# Fitting a minibinder to a Bacteroidales sigma factor

How can a small helical protein cover an oily patch that has charges all around its rim? This site on an RNA polymerase sigma factor from Bacteroidales presents aromatic and aliphatic side chains on helices, bordered by glutamates, aspartates and arginines. Burying the patch brings a binder close to those charges as well.

Target sequence: MTDISEFETIFRCHYRPLTMYALRYTENIDDAEDIVQQSFIDIWERLSGGMAIDNLKAYLYTVVRNGSLTRVIHSPQKSTIQENEMEDISEEERIIRSERDAQLWTAIDRLPKARKRIFLLSKRDGLTYKEIADELGISIKTVEHQISKAIKTLRNTAIKVYFFFFS

Starting binder, 69 residues: EDEYEVRARIIRRILRRLERLKDKLPPEDRVLFRIMIKAGERALRRGESPESLIRLVEELIERLEEAFR

Co-folded model of the target and the binder:
Amino acid sequence: MTDISEFETIFRCHYRPLTMYALRYTENIDDAEDIVQQSFIDIWERLSGGMAIDNLKAYLYTVVRNGSLTRVIHSPQKSTIQENEMEDISEEERIIRSERDAQLWTAIDRLPKARKRIFLLSKRDGLTYKEIADELGISIKTVEHQISKAIKTLRNTAIKVYFFFFS
Amino acid sequence: EDEYEVRARIIRRILRRLERLKDKLPPEDRVLFRIMIKAGERALRRGESPESLIRLVEELIERLEEAFR
Repeated sequence: MTDISEFETIFRCHYRPLTMYALRYTENIDDAEDIVQQSFIDIWERLSGGMAIDNLKAYLYTVVRNGSLTRVIHSPQKSTIQENEMEDISEEERIIRSERDAQLWTAIDRLPKARKRIFLLSKRDGLTYKEIADELGISIKTVEHQISKAIKTLRNTAIKVYFFFFS
Repeated sequence: EDEYEVRARIIRRILRRLERLKDKLPPEDRVLFRIMIKAGERALRRGESPESLIRLVEELIERLEEAFR
């Protein structure tokens, strides 16, 4: 593959699902992203060298799974492979869950900039509405309104993903 | 001085400058940008022709120019 546009399409389609998949092994988003980024660098190399890949999606997940397992083995005290949970569900189900999580991640990123910041301060960083209002110099009513709109947007996205994968 | 070595040095310097500017890109474009830069740096270390990397450099510059507008 020498076409940058084609590579970009592959990256945008698979990067977030692959990252969510790797995250289930590493339990650390920075490690998961690093594994996936390295995988795409390696894949770029192979495709530029003229390698034909019959099932690109399966190939990508194999590469990322192997990289994730290698990372976990070299960090024995930081994360635990939950083999019972992994053995209890199929690889196909793991991939489907990763795609669902990636859609939620994309929905959060598409929130208006101010709404996303307020949402993450509340839900990721654990700040109270008053703490957010004080930090950003806005009213508590504004914080509440922004979080309510963010949740409504994300709930609608989750409903669409649920019907797509479970109907 | 070998013409290849001069071109490779120039491209490597451009890639480093582009890496410093990636934070101006939207988050998802920033990751793709980093991957493209890392792939280019690896190709240079393997001794790939600088001419084959010119298109990559041009694409990276274009993406930054769009982000600065």

The binder meets the site with its second and third helices. All structures and binding effects here, however plausible, are computed predictions and have not been measured. Each candidate is made from, and compared with, the current lead, which at first is the starting binder.

## 1. I35V

Q: Binder I35, on helix 2, sits against target F7, F11, Q37, F40 and I41. What happens when it becomes valine?

A: The substitution is predicted to be tolerated, with no real gain, so the lead stays. V35 loses target I41 but keeps the other partners, while binder E28 loses its salt bridge to target R16. Valine shares isoleucine's branch at the beta carbon, which probably preserves the fit.

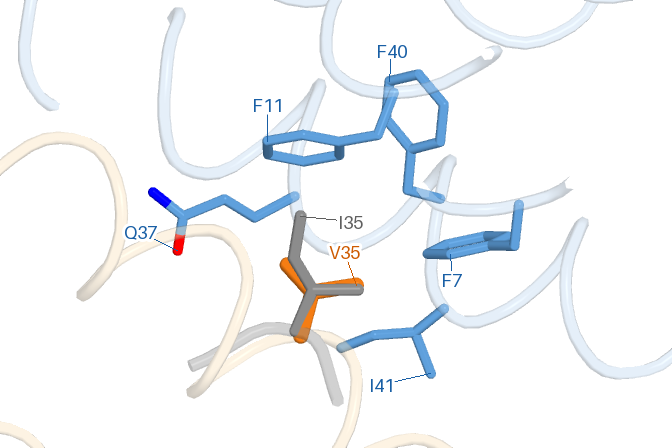
Binder I35V with target F7, F11, Q37, F40 and I41; in close-ups, the old side chain is gray, the new one orange and the target's residues blue. Dashes in these pictures mark polar contacts in a single prediction; the text goes by what most predictions agree on, which may be fewer bonds.

## 2. D29G

Q: Binder D29, also on helix 2, forms a salt bridge with target R12. How does glycine compare?

A: The modelled interaction gets weaker. G29 has no lasting contact with the target, although binder M36 now reaches target F7. The missing charge pair is a likely cause, and glycine's flexibility may also loosen the helix.

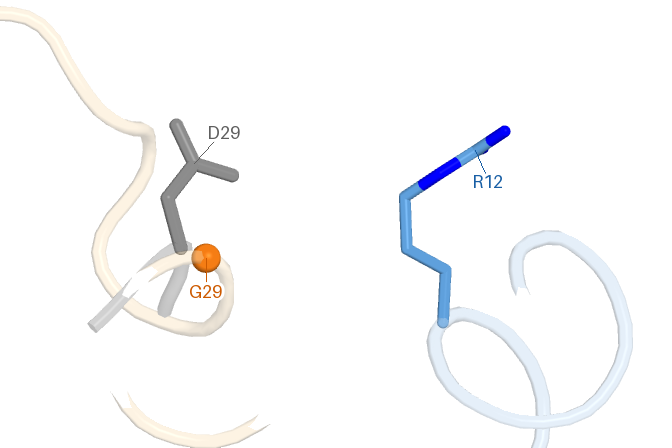
Binder D29G beside target R12.

## 3. L32I

Q: Binder L32, on helix 2, rests on target F7, E8 and F11. What does its isomer, isoleucine, do there?

A: This candidate underperforms in silico. I32 touches the same residues, so the contacts offer no explanation. Branching closer to the backbone may suit this position less well.

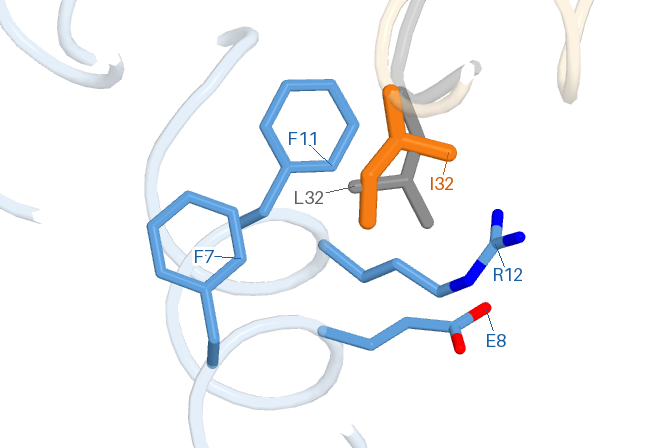
Binder L32I with target F7, E8, F11 and R12.

## 4. I35F

Q: Binder I35 lies among target F7, F11 and F40, and touches Q37 and I41. What follows from giving it an aromatic ring of its own?

A: Phenylalanine is predicted to be severely damaging. The model cannot place the binder reliably, so there are no new contacts to read. The ring is plausibly too bulky for the space.

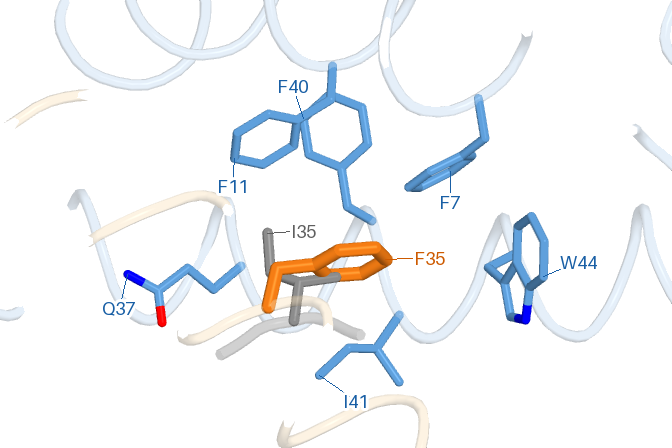
Binder I35F with target F7, F11, Q37, F40, I41 and W44.

## 5. I35M

Q: How does flexible methionine fare in place of binder I35, against the same target aromatics, Q37 and I41?

A: The candidate is far less likely to bind, by the model, and again no dependable arrangement emerges. Methionine is hydrophobic but long and unbranched. Taken with valine and phenylalanine, this suggests that position 35 needs a compact, branched shape.

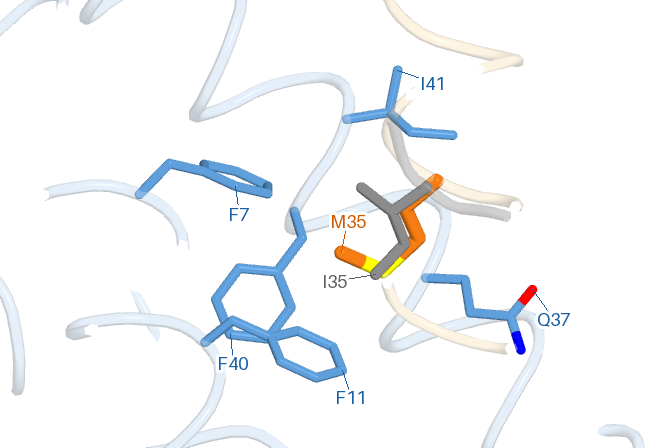
Binder I35M with target F7, F11, Q37, F40 and I41.

## 6. E28Y

Q: Binder E28, on helix 2, pairs with target R12 and R16. What is the effect of tyrosine?

A: The modelled interaction weakens. Y28 leans on target F11 and R12 and hydrogen-bonds to the backbone of R12, but the salt bridges are gone. Beside these arginines, a negative charge seems worth more than the added packing.

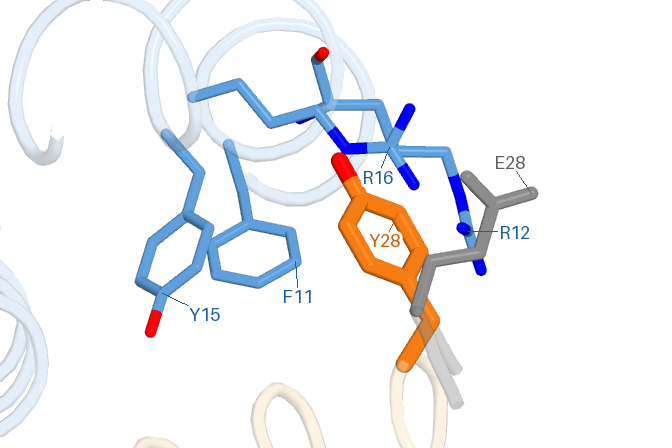
Binder E28Y with target F11, R12, Y15 and R16.

## 7. I35M and R42P

Q: Binder I35 contacts the target's aromatic patch, while R42, further along helix 2, touches target I41 and forms salt bridges with D42 and E45. What do methionine at 35 and proline at 42 do together?

A: The pair underperforms badly in silico, leaving the binder's position uncertain. Proline removes the charge and tends to break helices, but I35M is already severely damaging alone, so proline's share is unknown.

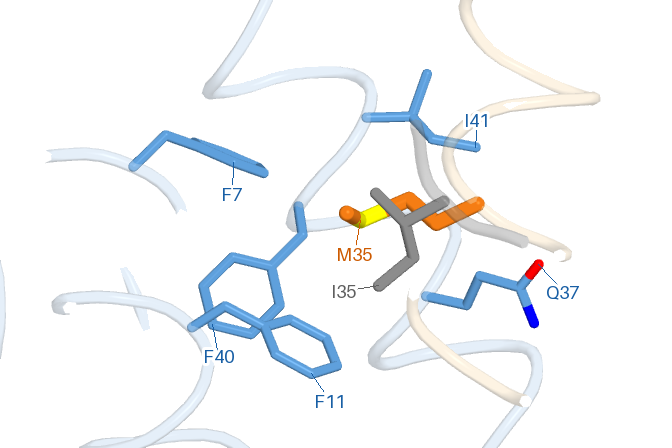
Binder I35M, one of this candidate's substitutions, with target F7, F11, Q37, F40 and I41.

## 8. D29G and L32E

Q: Binder D29 pairs with target R12, and L32 covers target F7, E8 and F11. What if they become glycine and glutamate?

A: Binding becomes much less likely, by the model, and no trustworthy complex forms. The loss exceeds that of D29G alone, suggesting that L32E adds harm. It would put a carboxylate against aromatic rings and beside the like-charged target E8.

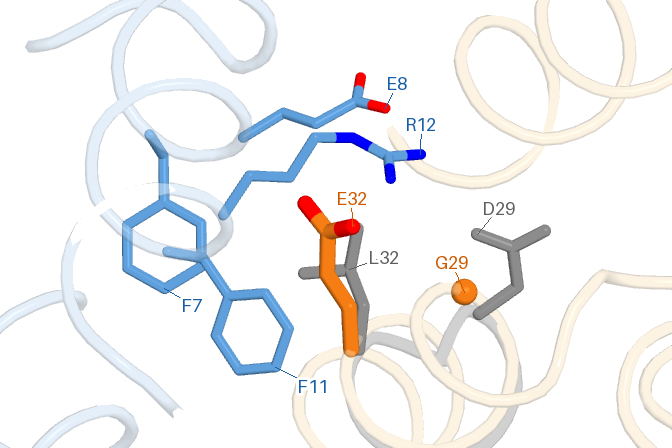
Binder L32E and D29G with target F7, E8, F11 and R12.

## 9. L32F and M36E

Q: Binder L32 touches target F7, E8 and F11, and M36, a turn along the helix, touches target W44. How do phenylalanine at 32 and glutamate at 36 perform?

A: The combination is predicted to be highly damaging, and the binder finds no convincing placement. Burying a charge against target W44 could be costly, but this candidate cannot separate the two substitutions.

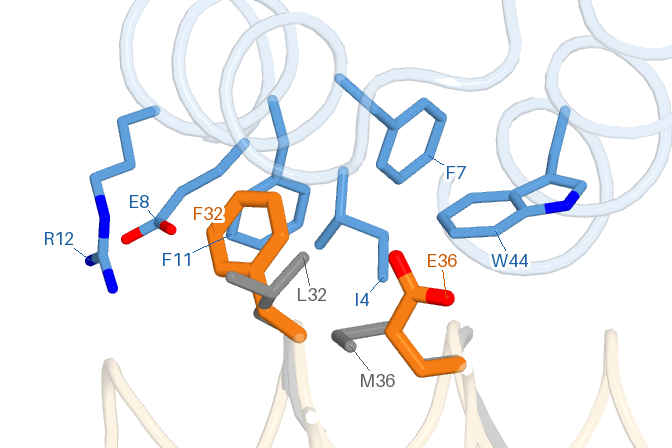
Binder L32F and M36E, overlaid on the earlier design's pose, with target I4, F7, E8, F11, R12 and W44.

## 10. V31A and R63K

Q: Binder V31, on helix 2, meets target F11, Y15 and Q37. Binder R63, on helix 3, pairs with target E8 and lies near the like-charged R12. What comes of alanine at 31 and lysine at 63?

A: The modelled interaction gets stronger, and this candidate becomes the current lead, carrying both substitutions forward. A31 and K63 keep the old partners, including the nearby target R12, so the contacts do not explain the gain. Alanine favors helices and may allow a closer approach, but neither substitution can be credited alone.

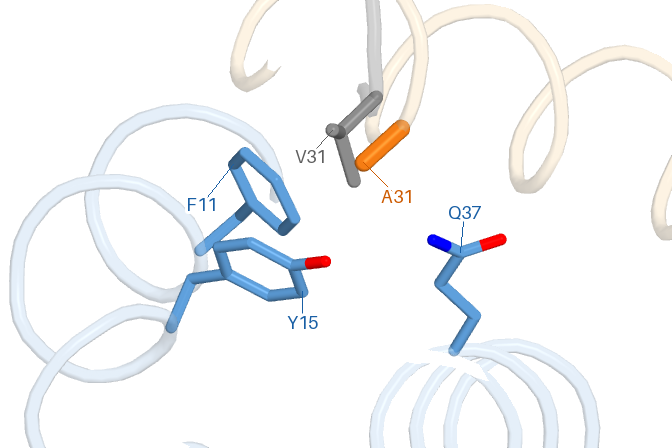
Binder V31A, one of this candidate's substitutions, with target F11, Y15 and Q37.

## 11. L32I

Q: In the current lead, binder L32 still rests on target F7, E8 and F11. How does isoleucine fare alongside A31 and K63?

A: It underperforms by a wide margin in silico. I32 keeps target E8 and F11 but loses F7. Binder A31 loses target Y15, binder M36 gains target I4 and F7, and binder E59 is no longer close to target E8. These shifts suggest that beta branching at 32 changes how the helix sits.

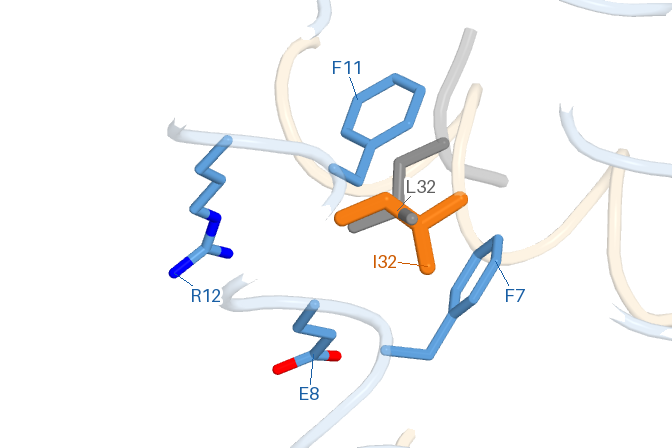
Binder L32I in the A31 and K63 background, with target F7, E8, F11 and R12.

## 12. L32F

Q: What happens when phenylalanine alone replaces binder L32 against target F7, E8 and F11?

A: The substitution is predicted to be advantageous, and F32 joins A31 and K63 in the current lead. It keeps leucine's partners, and its flat ring probably covers the target's aromatics more fully.

Elsewhere, binder M36 gains target F7, and binder K63 touches target I4 and hydrogen-bonds to S5. Binder L56 loses target W44, but like charges also move apart: binder E59 from target E8, and binder K63 from target R12. The result casts suspicion on M36E in candidate 9, although that background differs.

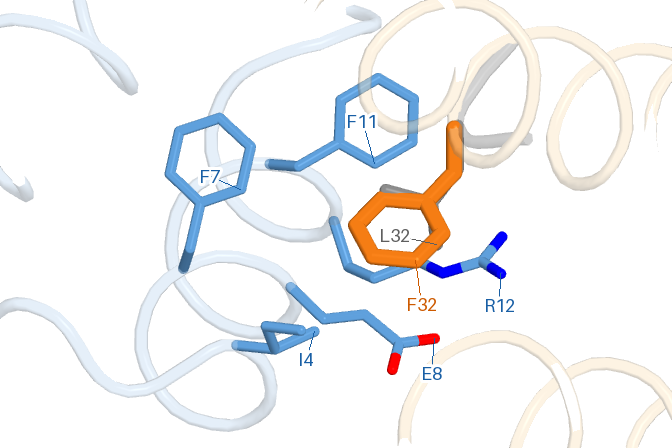
Binder L32F with target I4, F7, E8, F11 and R12.

## 13. I35V

Q: With F32 in place, binder I35 still contacts target F7, F11, Q37, F40 and I41. What does valine do now?

A: The modelled interaction is about as strong as before, and the lead keeps I35. This time V35 loses target F11, while binder E28 loses its contact with F11 and its salt bridge to target R12. Again, a compact beta-branched residue appears sufficient.

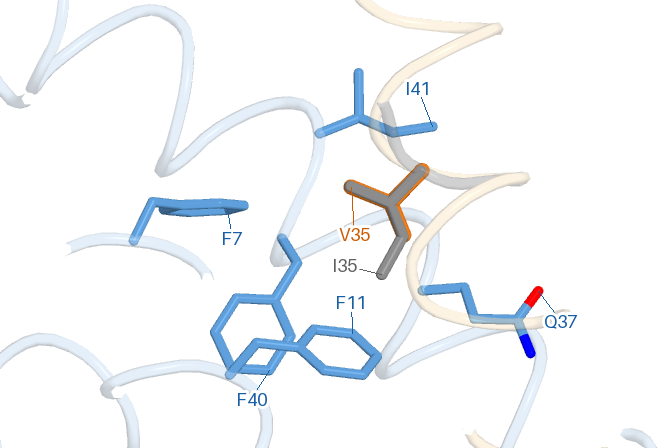
Binder I35V in the F32 background, with target F7, F11, Q37, F40 and I41.

## 14. D29F and F32M

Q: Binder D29 pairs with target R12, and F32 lies on target F7, E8 and F11. What is the result of phenylalanine at 29 and methionine at 32?

A: The candidate is far less likely to bind, by the model, which cannot settle on a complex. It gives up both the charge facing target R12 and the ring at 32, and either loss could matter.

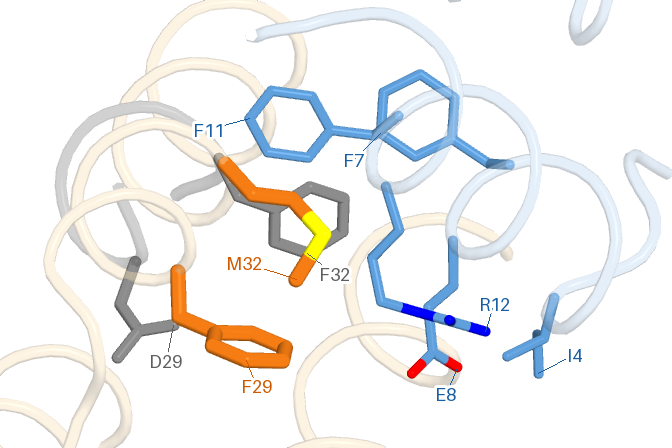
Binder F32M and D29F with target I4, F7, E8, F11 and R12.

## 15. D29A and I35L

Q: Binder D29 supplies a salt bridge to target R12, and I35 nestles among target F7, F11, Q37, F40 and I41. How do alanine at 29 and leucine at 35 compare?

A: The modelled interaction gets much weaker, with no reliable binding geometry. Alanine cannot pair with arginine, and leucine lacks the beta branch shared by isoleucine and valine. Both explanations fit earlier candidates, but neither is isolated here.

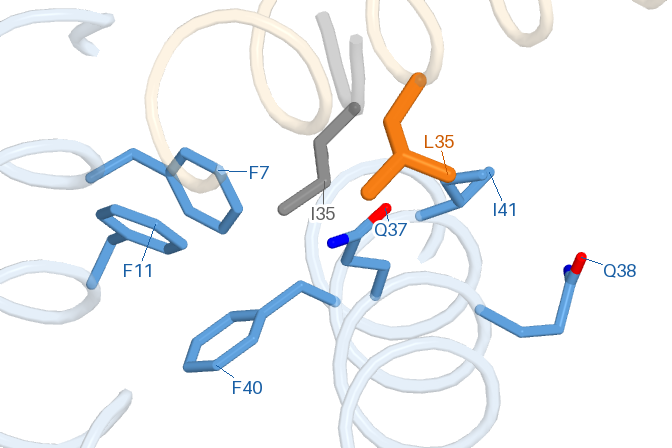
Binder I35L, overlaid on the earlier design's pose, with target F7, F11, Q37, Q38, F40 and I41.

## 16. L56M

Q: Binder L56, on helix 3, touches target I4. What changes with methionine?

A: The candidate performs about level in silico, so L56 stays. M56 also touches target I4, suggesting that this peripheral contact accepts more than one hydrophobic shape.

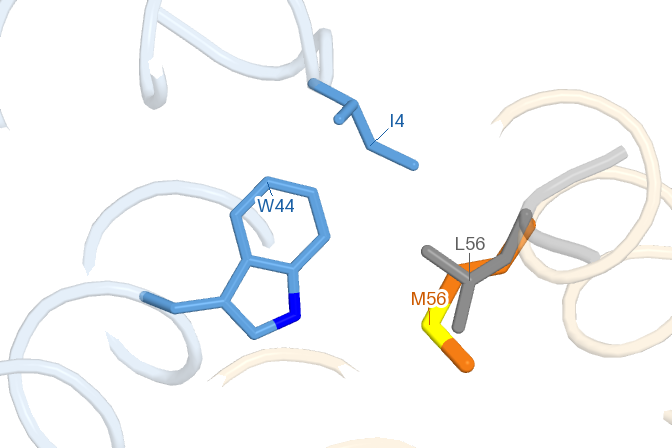
Binder L56M with target I4 and W44.

## 17. F32W

Q: Binder F32 covers target F7, E8 and F11. How does the larger ring system of tryptophan fare?

A: It is predicted to be tolerated but no better, and F32 remains. W32 extends to target I4 as well, and binder R42 gains packing against target E45. However, binder I35 loses target F7, and binder K63 loses target I4 and its hydrogen bond to S5. The gains and losses may roughly cancel.

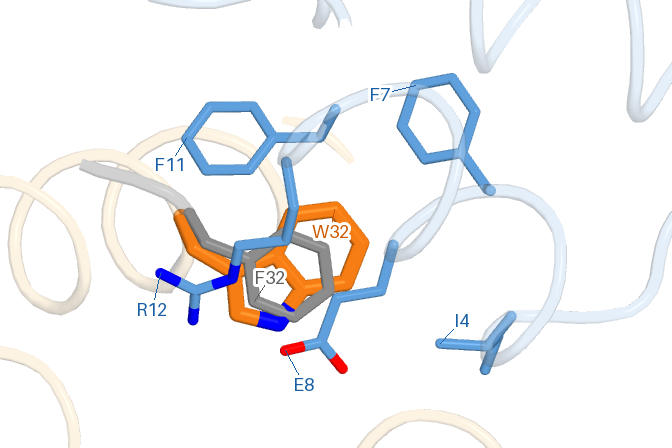
Binder F32W with target I4, F7, E8, F11 and R12.

## The final design and what the target favors

The best design overall is candidate 12, carrying V31A, L32F and R63K. It far outperforms the starting binder in silico, and its interface is predicted with confidence.

Final sequence: EDEYEVRARIIRRILRRLERLKDKLPPEDRAFFRIMIKAGERALRRGESPESLIRLVEELIEKLEEAFR

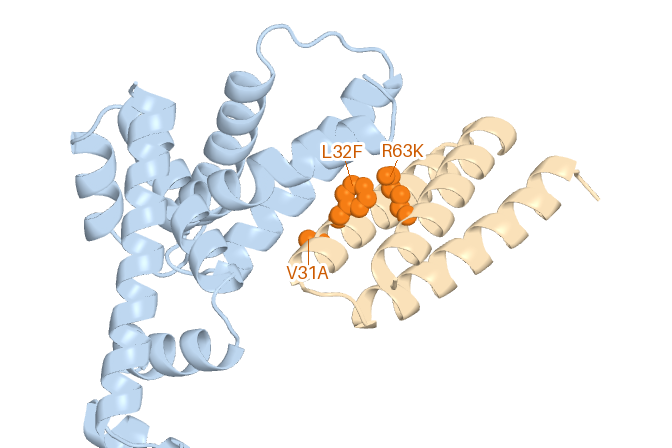
The whole final complex, with the target in pale blue, the binder in pale orange and the side chains that differ from the start as orange spheres.

The predictions favor a hydrophobic center on binder helix 2. Position 35, against target F7, F11, Q37, F40 and I41, suits isoleucine or valine. Position 32, over target F7, E8 and F11, does best with phenylalanine or tryptophan, followed by leucine. Around them, binder A31 meets target F11, Y15 and Q37, binder M36 and A39 cover target W44, and leucine or methionine at 56 meets target I4.

At the rim, the predictions favor complementary charges, with acidic binder residues at 28 and 29 facing the target's arginine patch, R12 and R16. Binder R42 pairs with target D42 and E45, binder R46 with E45, and binder K63 with target E8, although none of these basic positions is tested alone.

The clearest things to avoid, by the model, are phenylalanine or methionine at 35, isoleucine at 32, and loss of the acid at 28 or 29. Glutamate at 32 or 36, proline at 42 and leucine at 35 are also suspect, but that evidence comes only from paired substitutions.